# Tuning a minibinder against a ProQ/FinO domain-containing protein

The target was a ProQ/FinO domain-containing protein.

Target sequence: MNRRITAVSKDFYNRRMGELVKQFPNVFNKSLPMPLAIGVHKVLAEQTDFTRKEINALLSVWTRRHEYVCAAVTHGFRVDLNGEFVEEISEEHLYGFSRAFDNLTKKQKAGFTRRWNRADTTDQFVCEPFECYVEAKVEEPVQTEEVCQECLI

Starting minibinder: DAETRALLEMVDRLEGAPPTPERLAALYQIKRLFKARGLHREAEYARQAADRYLRRWRELAAQ

A model of the two together, with the target as the first chain:
Amino acid sequence: MNRRITAVSKDFYNRRMGELVKQFPNVFNKSLPMPLAIGVHKVLAEQTDFTRKEINALLSVWTRRHEYVCAAVTHGFRVDLNGEFVEEISEEHLYGFSRAFDNLTKKQKAGFTRRWNRADTTDQFVCEPFECYVEAKVEEPVQTEEVCQECLI
Amino acid sequence: DAETRALLEMVDRLEGAPPTPERLAALYQIKRLFKARGLHREAEYARQAADRYLRRWRELAAQ
């Protein structure tokens, strides 16, 4: 029964995640986070005094936040610790985020939408951050390994 | 049709604008919308626009 959520204390998360937010504010923004690159755990372990296990524990909580789920389905791509594009989120992972997104409340989605619209996006293009998502919803991947919601980054 | 043409014009306008994460997100959203509607040529057009946008972004950052 050694799940990543059960390994994180409130004091540990509040203090140590706060350090990551301060060190990498363009990526670990509490209100408008950026989706994280696959392999970010290794880079964080190299650039901080955190262990891989500590980083896994922190990110398991961070990536389950509604702000992160909203960001994943809105952006559809991942960034490095400098905020620069790395790769598109795979269909397999985006399906996992879409399932998590469907479980979010209207209040959570509206809150993210307000913050997104307040950010400097003067050229609103087609729709609000989620409206195109309804039509572009990713179908369950064929012949892929099941994506664990608890392991989704 | 008129909506598809408007979306293609938006892709062109987005690509021509200074790079931002929000505009890149918009390009990928349009690509996904085209794919969901079965408009695969248009989806590929938007994907290629996003790729050119990224290359331009990296070139500008290197200056």

All structures and binding effects described here were computed rather than measured.

## Step 1: Arg32 to Met

The predicted affinity of the Arg32 to Met variant came out behind that of the starting design. The mutation replaced a positive charge in the binder's second helix with a flexible, nonpolar side chain. Neither design could be placed reliably on the target, so contacts could not explain the loss.

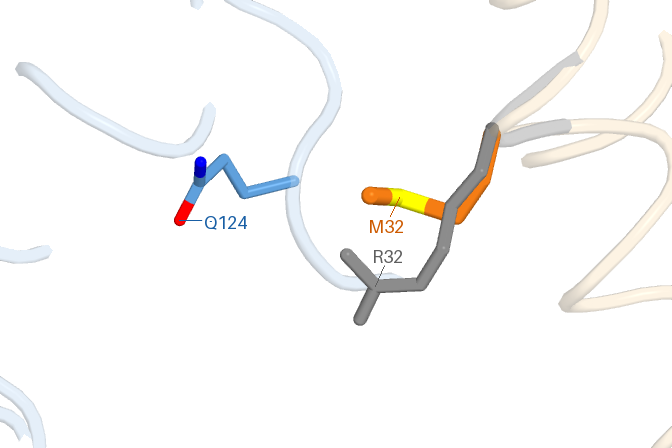
Arg32 to Met near target Gln124, with the old binder overlaid on the new pose, the old side chain in gray, the new in orange and the target in blue. The close-ups each come from a single predicted structure, whose polar contacts are dashed; the text follows the consensus of the predictions, so the two can differ.

## Step 2: Tyr28 to Trp and Ala36 to Ile

With Tyr28 to Trp and Ala36 to Ile built in, the binder was predicted to be a looser partner. Both mutations added bulk to helix 2, but the binding mode remained uncertain and neither could be blamed individually. The starting design stayed the current lead.

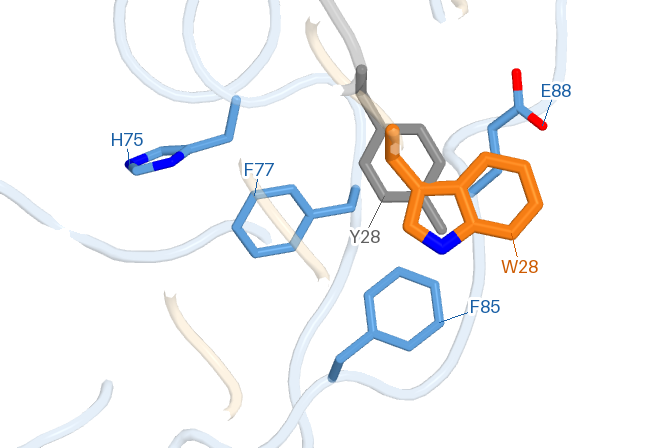
Tyr28 to Trp beside target His75, Phe77, Phe85 and Glu88.

## Step 3: Arg23 to Tyr and Lys31 to Arg

The binder bearing Arg23 to Tyr and Lys31 to Arg was modelled as engaging the target less tightly than the current lead. One mutation traded a charge in helix 2 for an aromatic ring, while the other reshaped a charged tip. There was no dependable pose to interpret, and both were dropped.

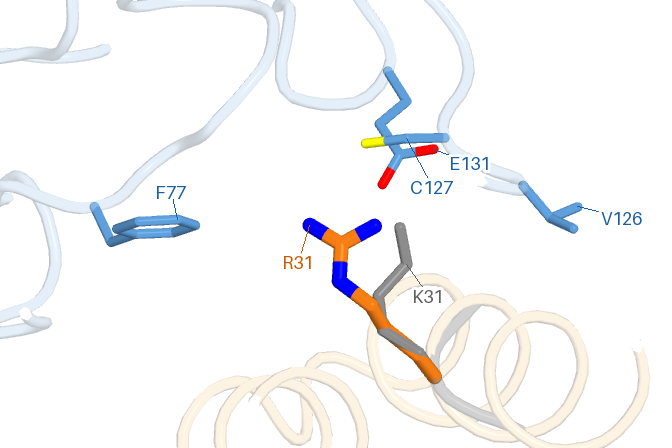
Lys31 to Arg near target Phe77, Val126, Cys127 and Glu131, with the old binder overlaid on the new pose.

## Step 4: Glu22 to His

Glu22 to His produced tighter predicted binding, and this variant became the current lead. The binder now took up a well-defined position. His22, early in helix 2, hydrogen-bonded to the backbone of target Trp116 and rested against that residue, Ala119, Asp120 and Phe125. Removing a negative charge near Asp120 plausibly helped, as did adding a compact ring capable of hydrogen bonding.

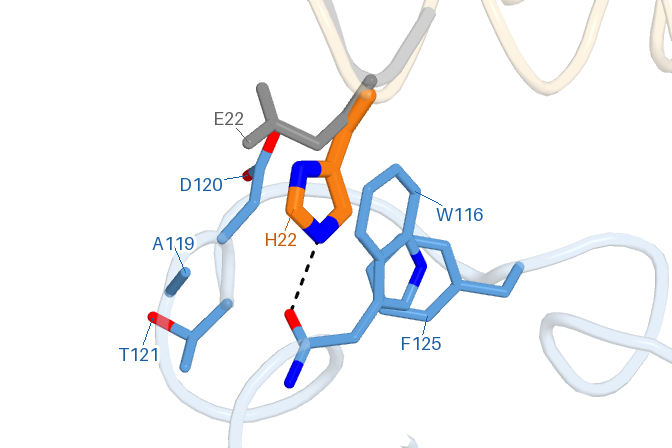
Glu22 to His among target Trp116, Ala119, Asp120 and Phe125.

## Step 5: Tyr28 to Glu and Gln29 to Val

The binder was altered by Tyr28 to Glu and Gln29 to Val, and its predicted grip loosened sharply. In the current lead, Tyr28 lay against target Phe77, Phe85 and Glu88, while Gln29 hydrogen-bonded to the backbones of target Thr74 and Pro129 and touched Cys132. The variant had no reliable pose. Glutamate may have been repelled by Glu88, and valine's side chain cannot form hydrogen bonds, so either could have contributed.

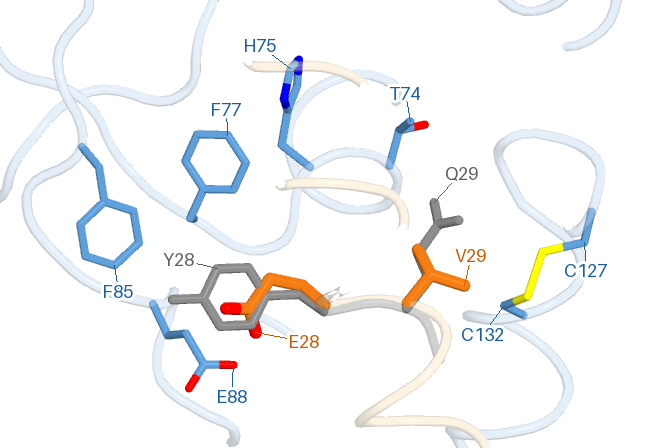
Tyr28 to Glu and Gln29 to Val, overlaid on the earlier pose, with target Thr74, Phe77, Phe85, Glu88 and Cys132.

## Step 6: Gln29 to Trp

Set against the current lead, the computed affinity of the Gln29 to Trp variant came out far behind. Changing this mid-helix residue alone was enough to make the pose uncertain. A bulky indole probably could not reproduce the hydrogen bonds that glutamine's slender amide made to the target backbone.

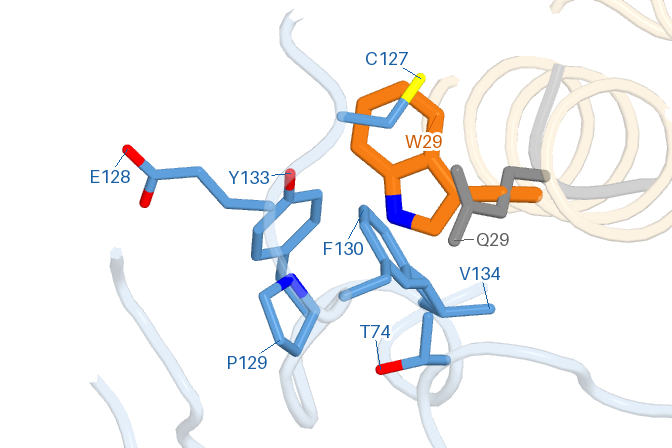
Gln29 to Trp near target Thr74, Cys127, Pro129 and Tyr133.

## Step 7: His22 to Trp

Engineering in His22 to Trp made the binder a looser partner in the predictions. Where histidine had sat against target Trp116 and bonded to its backbone, the tryptophan variant found no clear placement. The larger ring may have fitted poorly, and His22 was kept.

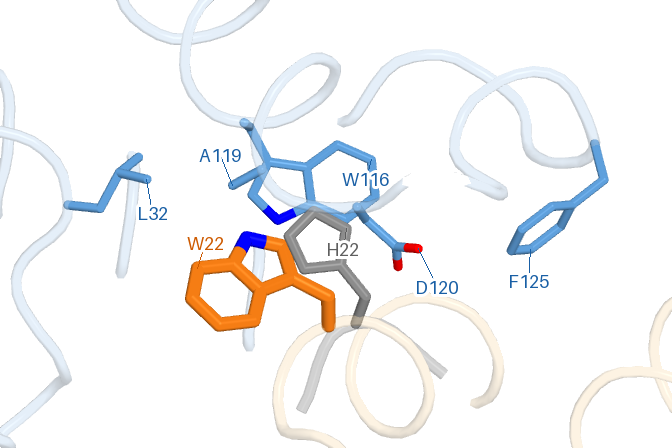
His22 to Trp with target Leu32, Trp116, Ala119, Asp120 and Phe125.

## Step 8: Met10 to Trp and Gln29 to Tyr

The binder bearing Met10 to Trp and Gln29 to Tyr was predicted to engage the target far less tightly than the current lead. Met10, in helix 1, had touched target Val126, but the variant's contacts could not be trusted. Losing Gln29's hydrogen bonds would fit steps 5 and 6, although Trp10 may have shared the blame.

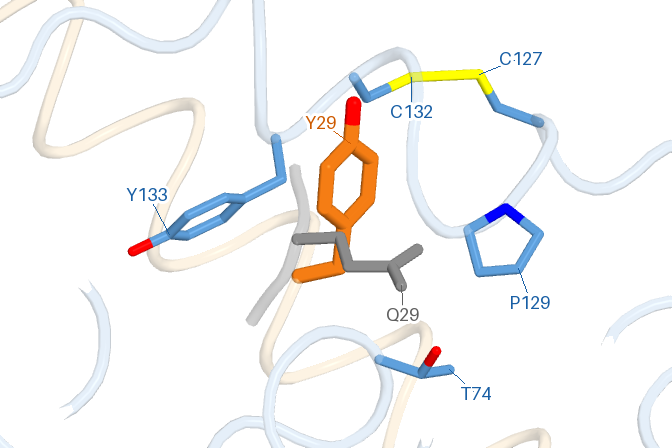
Gln29 to Tyr near target Thr74, Pro129, Cys132 and Tyr133.

## Step 9: Arg32 to Trp

Compared with the current lead, Arg32 to Trp produced looser computed binding. Arginine had only grazed the target, around Val73 to Gly76, Leu94 and Ala136. Putting a large aromatic there left the pose unresolved, suggesting that light contact did not mean there was a pocket to fill.

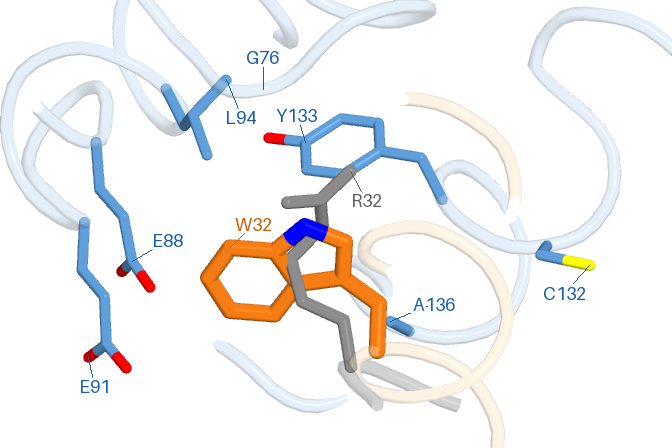
Arg32 to Trp near target Gly76, Glu91, Leu94 and Ala136.

## Step 10: Pro21 to His

The binder was altered by Pro21 to His, and its modelled grip tightened greatly. Proline, near the start of helix 2, had merely brushed target Met34, His75 and Phe77. Histidine settled against Met34 and Phe77 and hydrogen-bonded to the backbone of target Gly83, a bond proline cannot offer. That combination probably drove the gain.

Elsewhere, binder Arg13 met target Phe125, while binder Met10 and Ala36 lost contact with target Val126 and Ala136, respectively. The current lead now carried both His21 and His22.

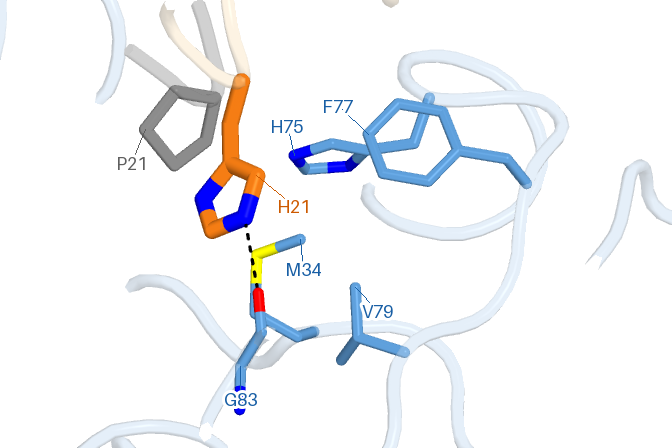
Pro21 to His among target Met34, His75, Phe77, Val79 and Gly83.

## Step 11: Arg23 to Lys and Arg32 to Leu

The predicted affinity of the variant with Arg23 to Lys and Arg32 to Leu came out far behind the current lead's. Arg23 had formed a salt bridge with target Asp123 and leaned on Phe125, whereas lysine paired with Asp120. Arg32, which by now hydrogen-bonded to the backbone of target Val73 and lay against Leu94, gave way to a leucine that only skimmed Leu94 and Ala136.

Either change could have been costly. A new hydrogen bond from binder Thr20 to target Asp120 and contact between binder Leu33 and target Cys132 did not compensate.

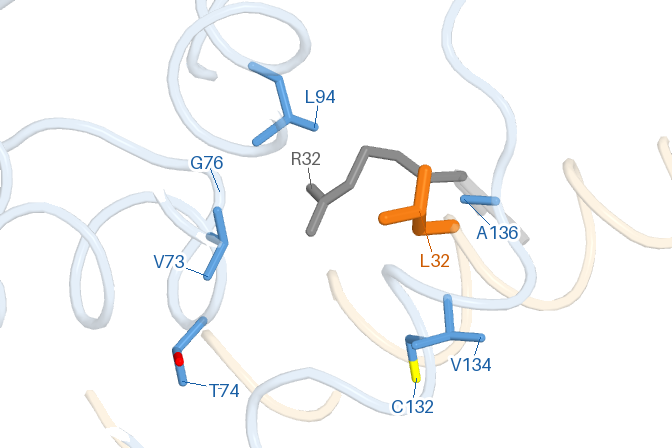
Arg32 to Leu near target Val73, Leu94, Cys132 and Ala136.

## Step 12: Leu24 to Ile and Tyr28 to Gly

With Leu24 to Ile and Tyr28 to Gly, the binder was expected to be a much looser partner. The original residues, a helical turn apart, had together covered target Phe77 and Phe85, and without them no convincing pose emerged. Glycine removed the ring and tends to destabilize helices, while isoleucine branches closer to the backbone than leucine. Their effects could not be separated.

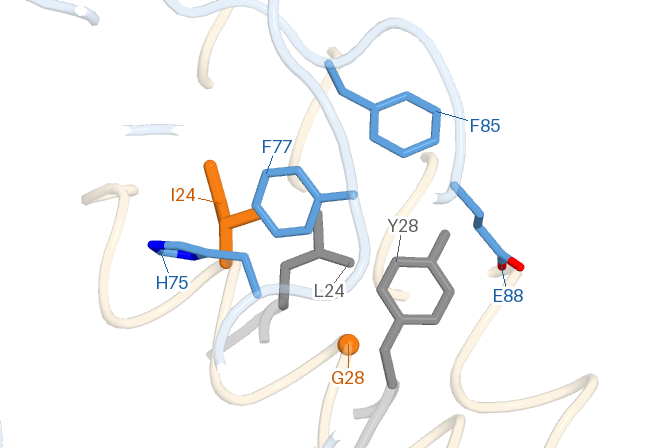
Leu24 to Ile and Tyr28 to Gly beside target His75, Phe77, Phe85 and Glu88.

## Step 13: His22 to Leu

The binder bearing His22 to Leu was computed to hold the target far less tightly than the current lead. Leucine still nestled against target Trp116 and Asp120 and also reached Ala119, but the hydrogen bond to the Trp116 backbone was gone. Together with step 7, this suggested that the site favored a well-placed hydrogen bond over hydrophobic bulk.

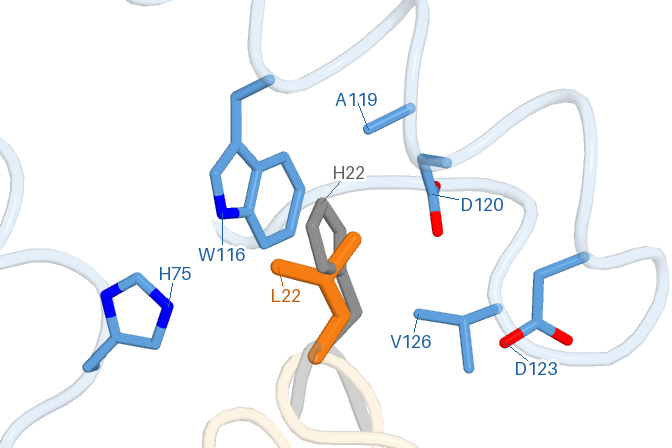
His22 to Leu with target Trp116, Ala119 and Asp120.

## Step 14: Asp1 to Ser and Leu27 to Ile

Asp1 to Ser and Leu27 to Ile together produced tighter predicted binding, and both joined the current lead. Neither position, one at the N-terminus and the other in helix 2, touched the target consistently before or after. The contacts therefore did not explain the gain, and neither mutation could be credited alone.

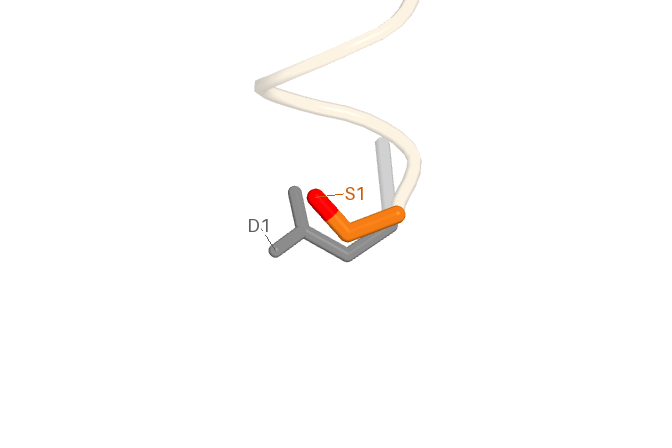
Asp1 to Ser, with the old binder overlaid on the new pose and no target residue close enough to draw.

## Step 15: Met10 to Phe

The binder was altered by Met10 to Phe, and its predicted grip stayed about the same. Both side chains reached from helix 1 to target Phe125, so either hydrophobic group seemed adequate. Binder Arg23 gained a hydrogen bond to target Thr122 without evident benefit, and the current lead kept Met10.

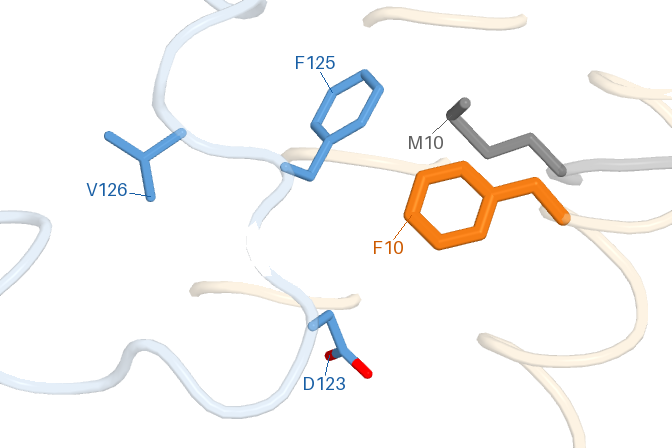
Met10 to Phe beside target Asp123, Phe125 and Val126.

## Step 16: His21 to Pro and Ala26 to Asp

In computed affinity, the variant with His21 to Pro and Ala26 to Asp fell far behind the current lead. Proline gave up the hydrogen bond to target Gly83 and made only glancing contact with His75 and Phe77. Ala26 had made no lasting contact, but aspartate put a negative charge near target Asp120. Binder Arg23 also lost its salt bridge to target Asp123. Undoing step 10 probably hurt, and repulsion may have added to the damage.

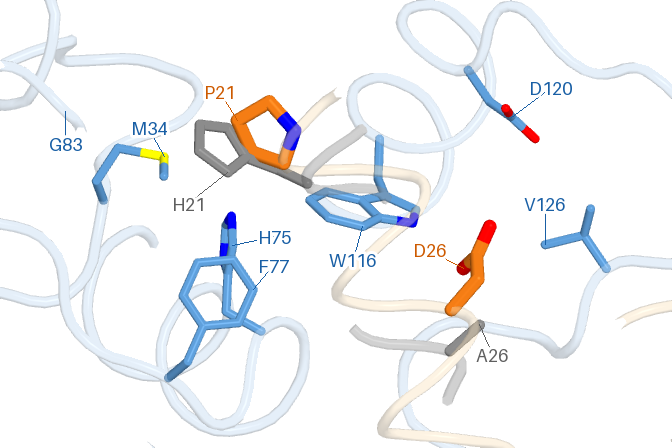
His21 to Pro and Ala26 to Asp with target Met34, Phe77, Gly83 and Asp120.

## Step 17: Tyr28 to Phe and Lys31 to Arg

Introducing Tyr28 to Phe and Lys31 to Arg gave a partner predicted to be looser than the current lead. Phenylalanine kept tyrosine's contacts with target Phe77, Phe85 and Glu88, and arginine kept lysine's salt bridge to Glu88. These conservative swaps offered no obvious reason for the decline.

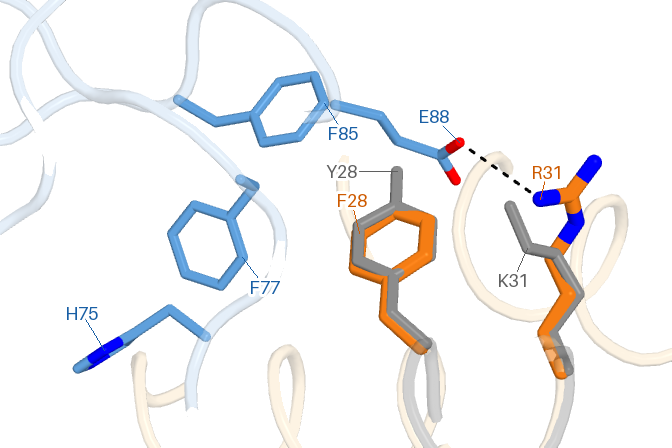
Tyr28 to Phe and Lys31 to Arg beside target His75, Phe77, Phe85 and Glu88.

## Step 18: Lys31 to Arg

The binder bearing Lys31 to Arg alone was modelled as engaging the target far less tightly than the current lead. The salt bridge to target Glu88 persisted, so the contacts left the loss unexplained, though arginine's broader tip may have fitted less well. This mutation could account for the decline in step 17, which therefore did not show that Phe28 was harmful.

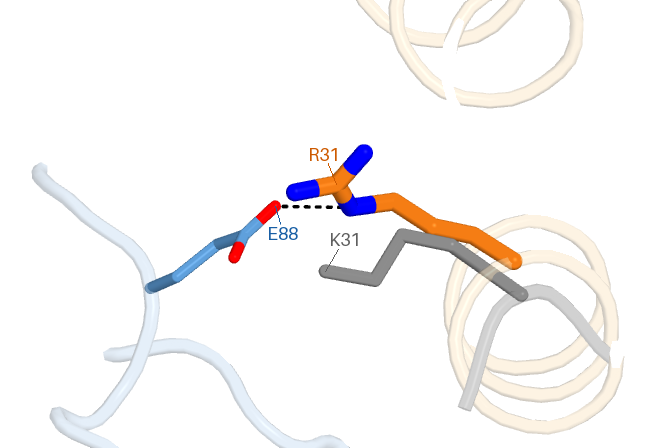
Lys31 to Arg with target Glu88.

## The best design

The best design came from step 14. It carried Asp1 to Ser, Pro21 to His, Glu22 to His and Leu27 to Ile, and was predicted to bind far better than the start, through a confidently modelled interface.

Final sequence: SAETRALLEMVDRLEGAPPTHHRLAAIYQIKRLFKARGLHREAEYARQAADRYLRRWRELAAQ

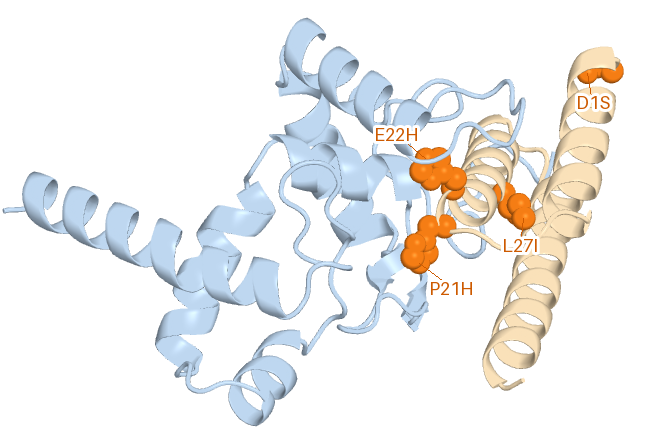
The final complex, with the target in pale blue, the binder in pale orange and side chains that differ from the start as orange spheres.

## What this target wants from a binder

The predictions favored an interface carried by helix 2, with polar side chains that reached the target's backbone. His21 bonded to target Gly83, His22 to Trp116, Gln29 to Thr74 and Pro129, and Arg32 to Val73. Single mutations supported each of these residue choices, although those at position 32 were made before its hydrogen bond appeared.

Around these anchors, the favored design placed Leu24 and an aromatic residue at position 28 over target Phe77 and Phe85, with Leu54 from helix 3 also meeting Phe85. Small Ala25 sat against target His75 and Trp116, and Leu33 against Cys132. From helix 1, Leu14 and Met10 covered target Phe125, with Phe10 serving about equally well. Binder Arg23, Lys31 and Lys35 paired with target Asp123, Glu88 and Glu91, respectively.

The predictions argued against tryptophan at positions 22, 29 and 32, nonpolar replacements for the hydrogen-bonding anchors, and glutamate at 22. Acidic residues at 26 and 28 also looked unfavorable, though they were tried only alongside other mutations. Even preserving charge was no guarantee, as predicted binding strongly favored lysine over arginine at position 31.